Q: The target is the pili assembly chaperone N-terminal domain-containing protein from Rickettsia, possibly just one domain of it. Its site is mostly strands, mixing greasy side chains with polar and charged ones. How can a binder cover the former while satisfying the latter?

The target sequence is: MPVNIEISENNKIATMTVQNNDYTPKKFQLLLLKRVYENGTEEYKETTDLIATPVTFTLHGGKTQLIQLALKNTQNFSTRAKDYRIIVRELPCRVKIENNISSTVNLVVQHSIPITISR

The starting minibinder, of 73 residues, is: FHLSEQLSPGYFVFAKLDEKKNTLEIEVIKSIDGKPDLDGPYSIVYVTVENPDVDKLYEQTLSIAREVMDKYL

Predicted structure:
């Protein structure tokens, strides 16, 4: 997983990759968020300042998906460091927690990765 | 149920149980200079817990957090 993604204001495009490190197929969903301040608190809300393509996909074991990220509007973007994030969501799977053979739970795993728009 | 612990020298684990949704939320965040790195990448796991055993939530949370560390970090 990338630790930070940078998009140039001049080029407006970046790429990242998502890999399925397991043997079983996984379904992925991507979300783009922007940091906003409401009621004196910081929140992340879905944004259209950035576009990711594709935003949903299935990867078989060991396969990799290339994701293209693009800026939509130059003059309205926040240039503060890491104001944007991309969420890589692995859709629910059943796993056993500990060695308990009687328990099956549903997990949703998300990875939140900062995006910096550089000047 | 709330948990905030350092899970080895490199990571913090924050967890809470949302009883309304029966969901255990577990955040695994890198430690930088003894503080959680909230500006860097991190992972969040949402676990649906049908019959939560409060006495076991601590160990279940740490077990899940270790798996996330090993698999993704």

A: Each mutant is compared with the template, the best design so far. All structures and binding outcomes here are computed, not measured.

Q: Binder S43, on strand 4, hydrogen-bonds to target H111. What does S43→R do?

A: It is predicted to impair binding. Arginine may be too long here, but its modelled placement is too uncertain to interpret.

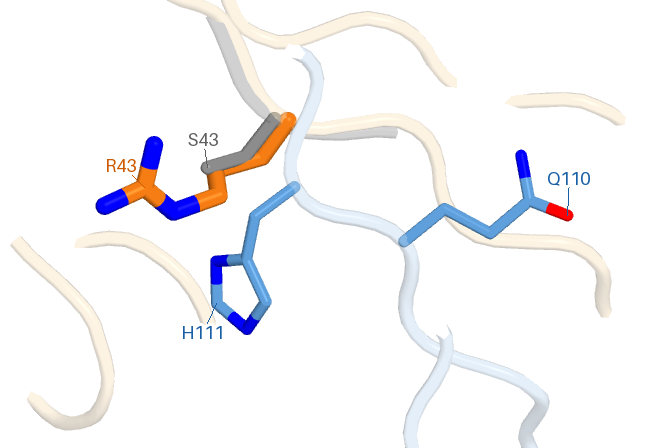
S43→R near target Q110 and H111, with the old side chain gray, the new one orange and target residues blue. These views use one predicted model apiece and draw its polar contacts as dashes; some don't hold up in repeat predictions, and the text doesn't count them.

Q: And E25→K, on binder strand 3, where the glutamate has no stable target contact?

A: The modelled interaction gets stronger, and K25 enters the template. Lysine finds no partner either, and binder V47 loses its contact with target V105, so the contacts leave the gain unexplained.

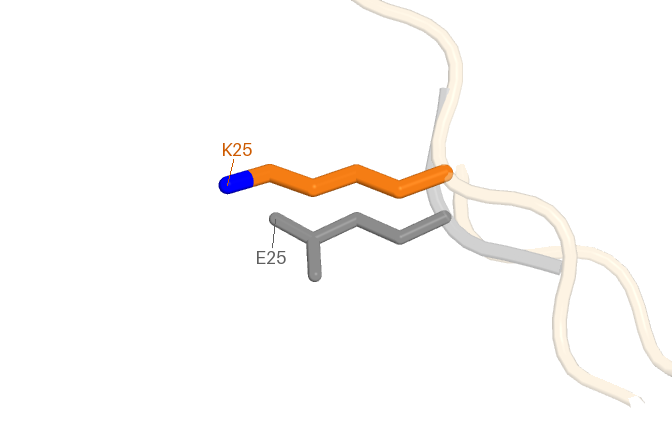
E25→K, with no target residue near enough to draw.

Q: Binder I44 pairs its backbone with target Q110. What about I44→T?

A: This is a better predicted binder, so T44 is kept. The backbone hydrogen bond persists, and no new contact accounts for the improvement.

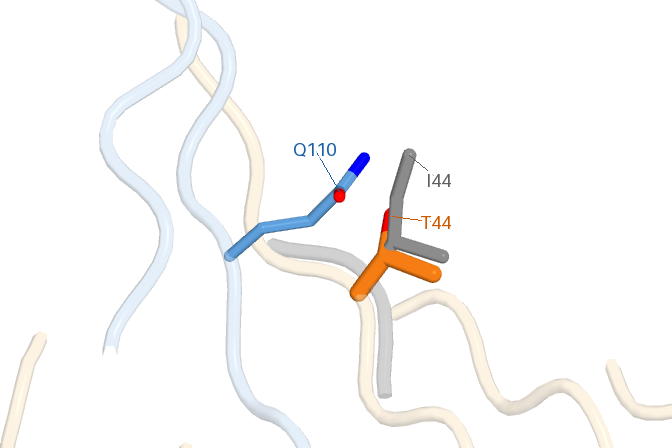
I44→T beside target Q110.

Q: How does S43→T fare, given the serine's hydrogen bond to target H111?

A: It is predicted to be harmless, without benefit, and S43 stays. Threonine keeps the bond and rests against H111, while binder I64 gains contact with target I97. The position seems to accept a small hydroxyl side chain.

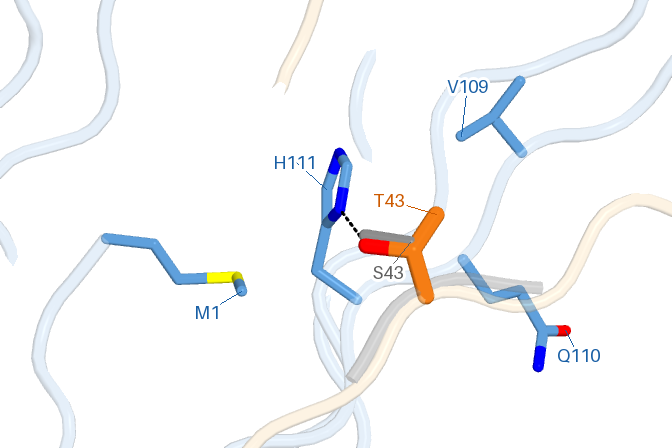
S43→T among target M1, V109, Q110 and H111.

Q: What follows from T44→S, at the backbone pairing with target Q110?

A: The modelled interaction gets weaker, although the pairing survives. Threonine and isoleucine both branch at the beta carbon, which favors strands, so serine may support this strand less well.

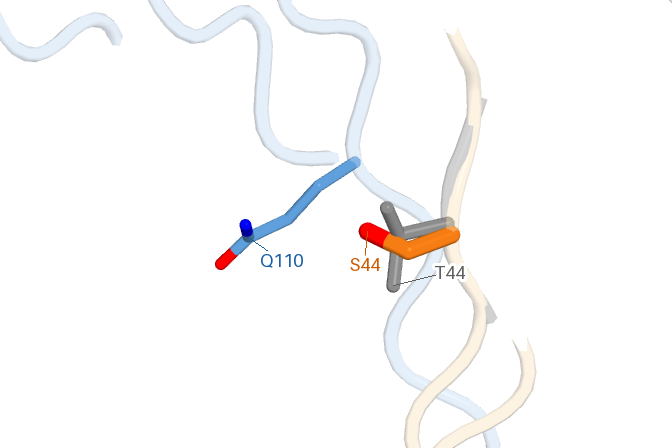
T44→S beside target Q110.

Q: Consider L38→M + D53→A + K71→H. In the binder's loops, L38 grazes target R85 and D53 has no lasting partner. On its helix, K71 forms a salt bridge with target D22 but lies near the like charge of target K26.

A: Together they are predicted to be harmful. M38 still grazes R85, while A53 and H71 make no stable contact. The lost salt bridge could be responsible, but no substitution is isolated.

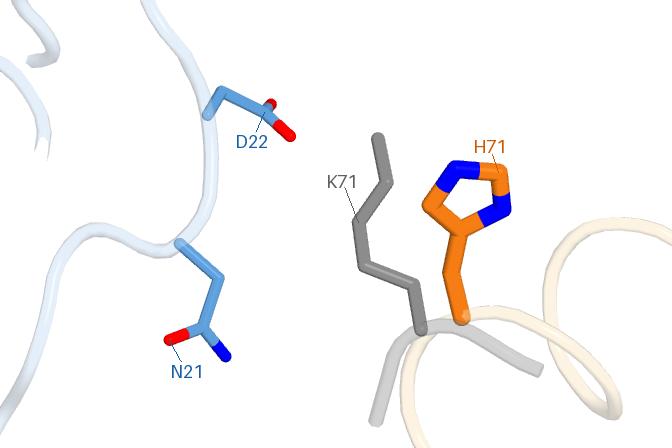
K71→H near target N21 and D22.

Q: Binder P52 sits in a loop without a regular target contact. What about P52→L?

A: That gives a poorer predicted binder. Leucine only brushes target I97, perhaps too little to repay the loss of proline's rigidity.

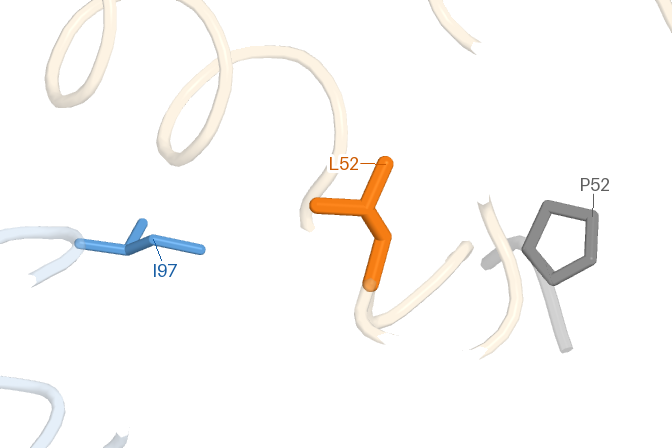
P52→L near target I97, with the old binder overlaid on the new pose.

Q: And K30→A, where the strand 3 lysine has no consistent target partner?

A: Predicted binding is essentially unchanged, and the template keeps K30. Alanine has no partner either, suggesting that this side chain matters little to the interface.

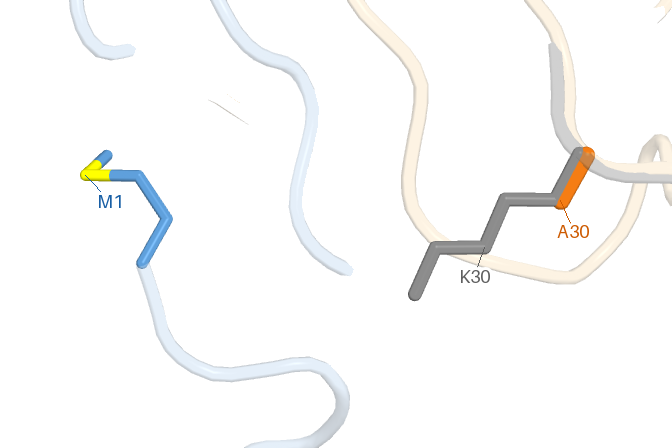
K30→A with target M1.

Q: Binder V47, on strand 4, lies against target T104 and L107. What does V47→A do?

A: It is predicted to improve binding and is carried forward. Alanine only skims target N106 and L107, and binder V45 loses contact with L107. However, binder E50 now packs and pairs backbones with target T104, and binder N51 hydrogen-bonds to the backbone of target S102. A smaller side chain may let the neighboring stretch settle closer.

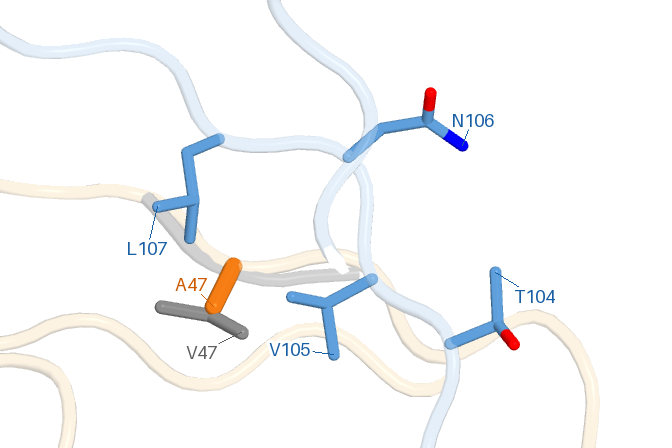
V47→A beside target T104, V105, N106 and L107.

Q: What about E59→D on the helix, where glutamate lightly touches target I101?

A: The modelled interaction weakens. Aspartate loses that touch, and binder E50 loses both its contacts with target T104 and a salt bridge to target R94. These losses apparently outweigh new contacts from binder V45, Y46 and T48.

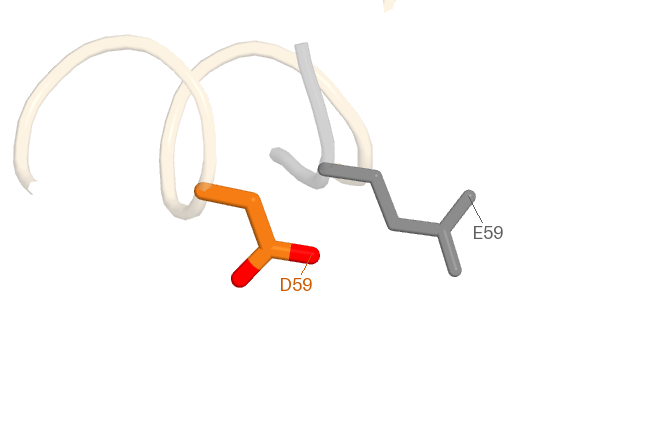
E59→D, with the old binder overlaid on the new pose and no target residue in drawing range.

Q: Take T44→I + E59→D + E67→Y. Binder T44 pairs with target Q110, E59 grazes target I101, and E67, also on the helix, leans on target I97.

A: The combination is predicted to be helpful and becomes the template. I44 adds packing against Q110 to its backbone bond, Y67 lies on I97, and D59 has no stable contact. Binder V45 regains target L107, while binder E50 loses target R94 and T104. Tyrosine plausibly suits the greasy I97 better than glutamate does, especially as the other two residues each fared worse earlier, but the three may act together.

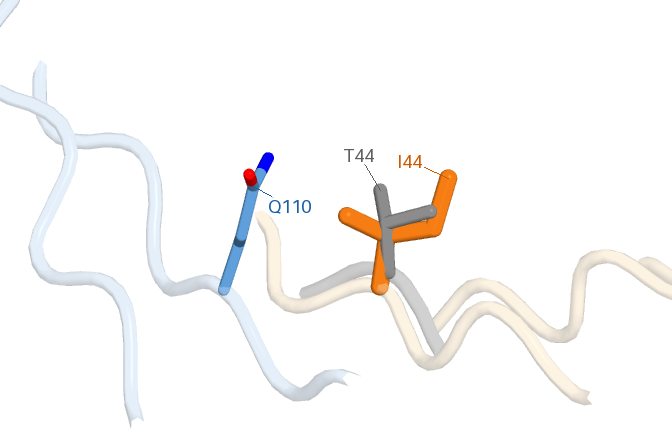
T44→I beside target Q110.

Q: How about L38→F + P41→S + Y67→T? Binder L38 brushes target R85, loop residue P41 sits against target V3 and P114, and Y67 covers target I97.

A: This mutant is a far poorer predicted binder. F38 makes a backbone hydrogen bond to R85, and S41 bonds to the backbone of target P2 and V3, but the proline's packing is gone and T67 loses I97. The new polar contacts probably cannot replace the nonpolar ones, though blame cannot be divided.

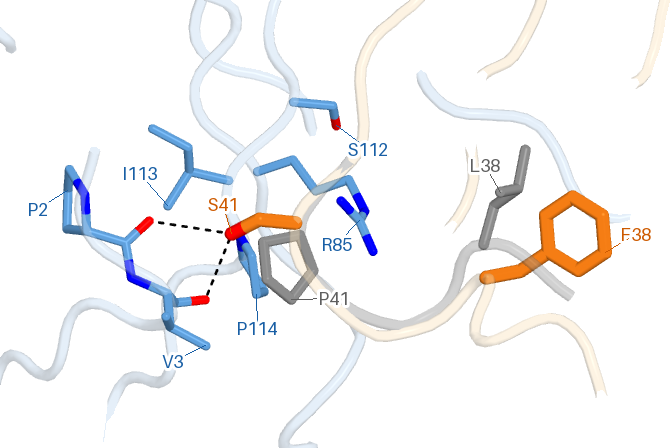
P41→S and L38→F among target P2, V3, R85, S112, I113 and P114.

Q: And V45→L + Y67→V + V68→W? Binder V45 contacts target L107 and V109, Y67 meets target I97, and V68 just reaches L107.

A: The modelled interaction gets much weaker. L45 keeps only V109, V67 skims target V95, and W68 presses on target V109 and H111. Binder D39, I44 and V49 each lose a contact. Added bulk may displace the strand, or losing the tyrosine may be the cost.

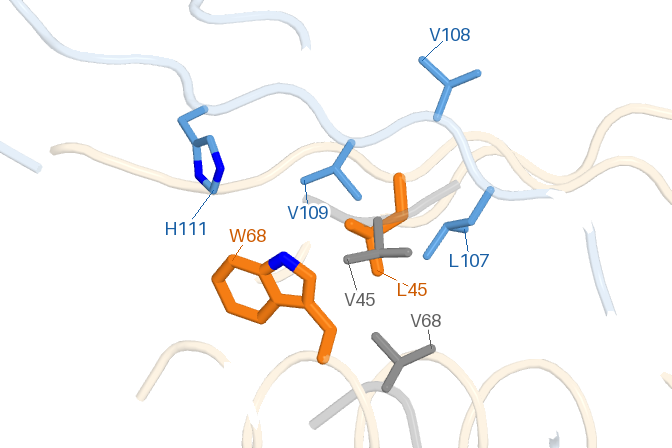
V45→L and V68→W near target L107, V108, V109 and H111.

Q: Binder I32, in a loop, makes glancing contact with target V3. What happens with I32→D?

A: It is predicted to impair binding severely. Aspartate has no stable partner, and although binder K56 and Y67 gain contacts, binder I44 and Y72 lose their packing on target Q110 and L107. A charge here might unsettle the binder's own packing.

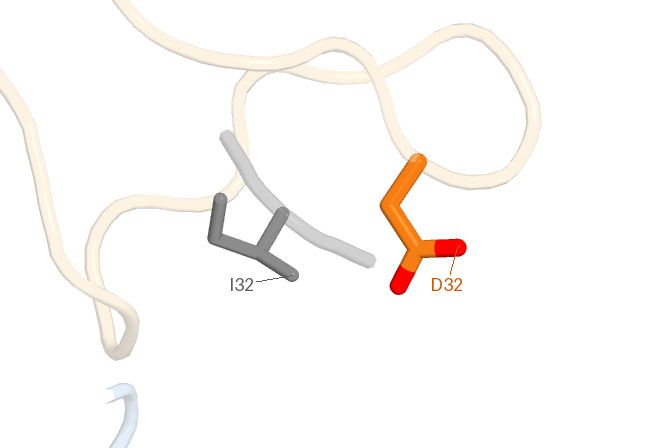
I32→D, with the old binder overlaid on the new pose and no target residue close enough to show.

Q: What of L38→E + Y46→Q + Y72→F? Binder L38 grazes target R85, Y46 pairs with target V108 while covering it and target Q110, and Y72 rests on target L107.

A: Predicted binding falls sharply. E38 loses its touch, F72 meets target L107 and V109, and Q46 retains only the backbone bond. Losing the ring at position 46 is a plausible cause, though not an isolated one.

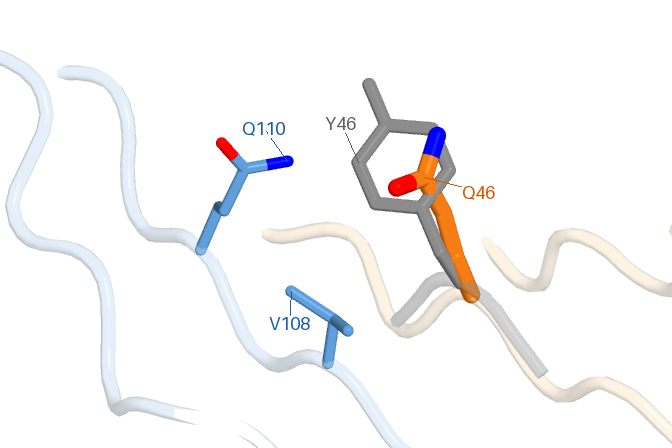
Y46→Q beside target V108 and Q110.

Q: Binder T48 pairs backbones with target N106. What does T48→P do?

A: It is predicted to be very harmful. Proline hardly reaches N106, and binder V49 and I64 lose target V105. Lacking an amide hydrogen, proline probably interrupts the strand pairing.

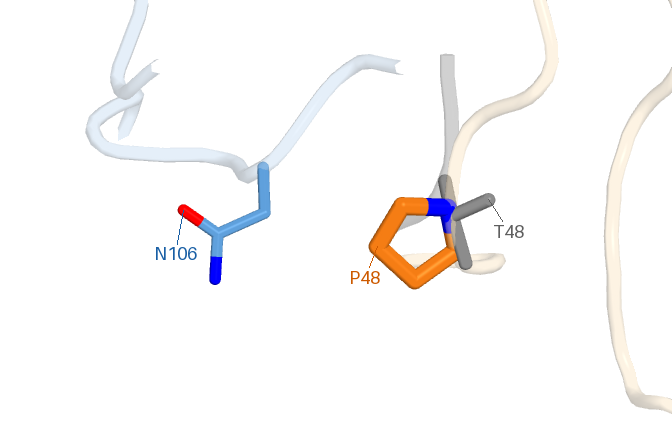
T48→P beside target N106.

Q: And Y42→T? This tyrosine lies against target R85 and S112 and pairs backbones with S112.

A: The result is a much poorer predicted binder. The backbone bond remains, but the side-chain packing disappears, as does that of binder I44 on target Q110. Even a good strand former apparently cannot replace the ring's broad surface.

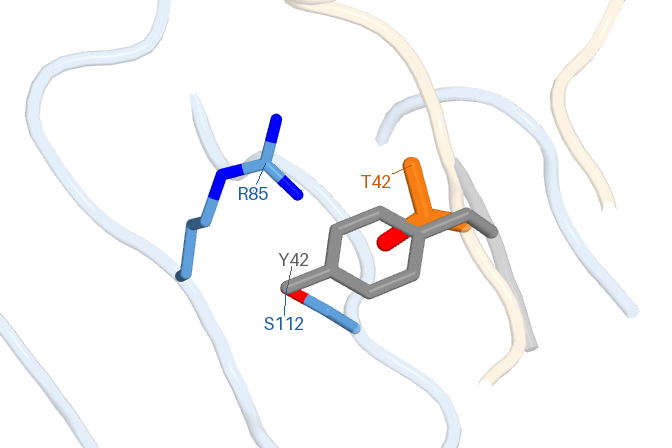
Y42→T beside target R85 and S112.

Q: What about Y42→N + Y46→R + T48→V? These pair with target S112, V108 and N106 respectively, and the tyrosines also cover target R85, S112, V108 and Q110.

A: The modelled interaction becomes far weaker. The backbone bonds all persist, but neither N42 nor R46 replaces the tyrosine packing. This again suggests that pairing alone is insufficient, although the individual effects are unresolved.

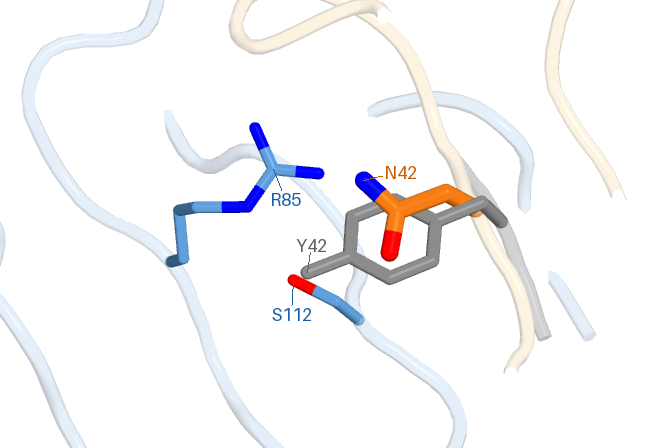
Y42→N beside target R85 and S112.

Q: Which design comes out best overall?

A: The one carrying E25→K + V47→A + E59→D + E67→Y, with position 44 back to isoleucine. It is a far better predicted binder than the start, and its interface is modelled with confidence.

Its sequence is: FHLSEQLSPGYFVFAKLDEKKNTLKIEVIKSIDGKPDLDGPYSIVYATVENPDVDKLYDQTLSIARYVMDKYL

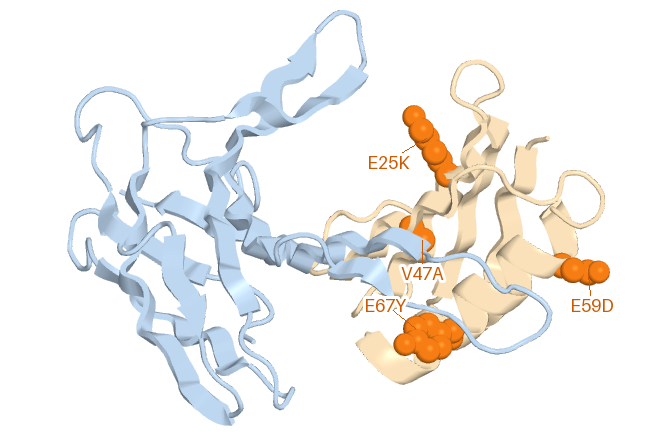
The final complex, with the target pale blue, the binder pale orange and side chains that differ from the start as orange spheres.

Q: So what does this target want from a binder?

A: The predictions favor a strand whose positions 42, 44, 46 and 48 pair with target S112, Q110, V108 and N106. Along it, they prefer tyrosines at 42 and probably 46, a small hydroxyl side chain at 43, a beta-branched one at 44 and alanine at 47, with V45 facing target L107 and V109.

In the preceding loop, binder D39 forms a salt bridge with target R35, and P41 covers target V3 and P114. From the helix, binder I64, Y67 and Y72 supply nonpolar surface for target I97, I101, V105 and L107.

The predictions disfavor proline at binder position 48, arginine at 43, aspartate at 32, leucine at 52, and combinations that trade the packed rings for small or polar side chains.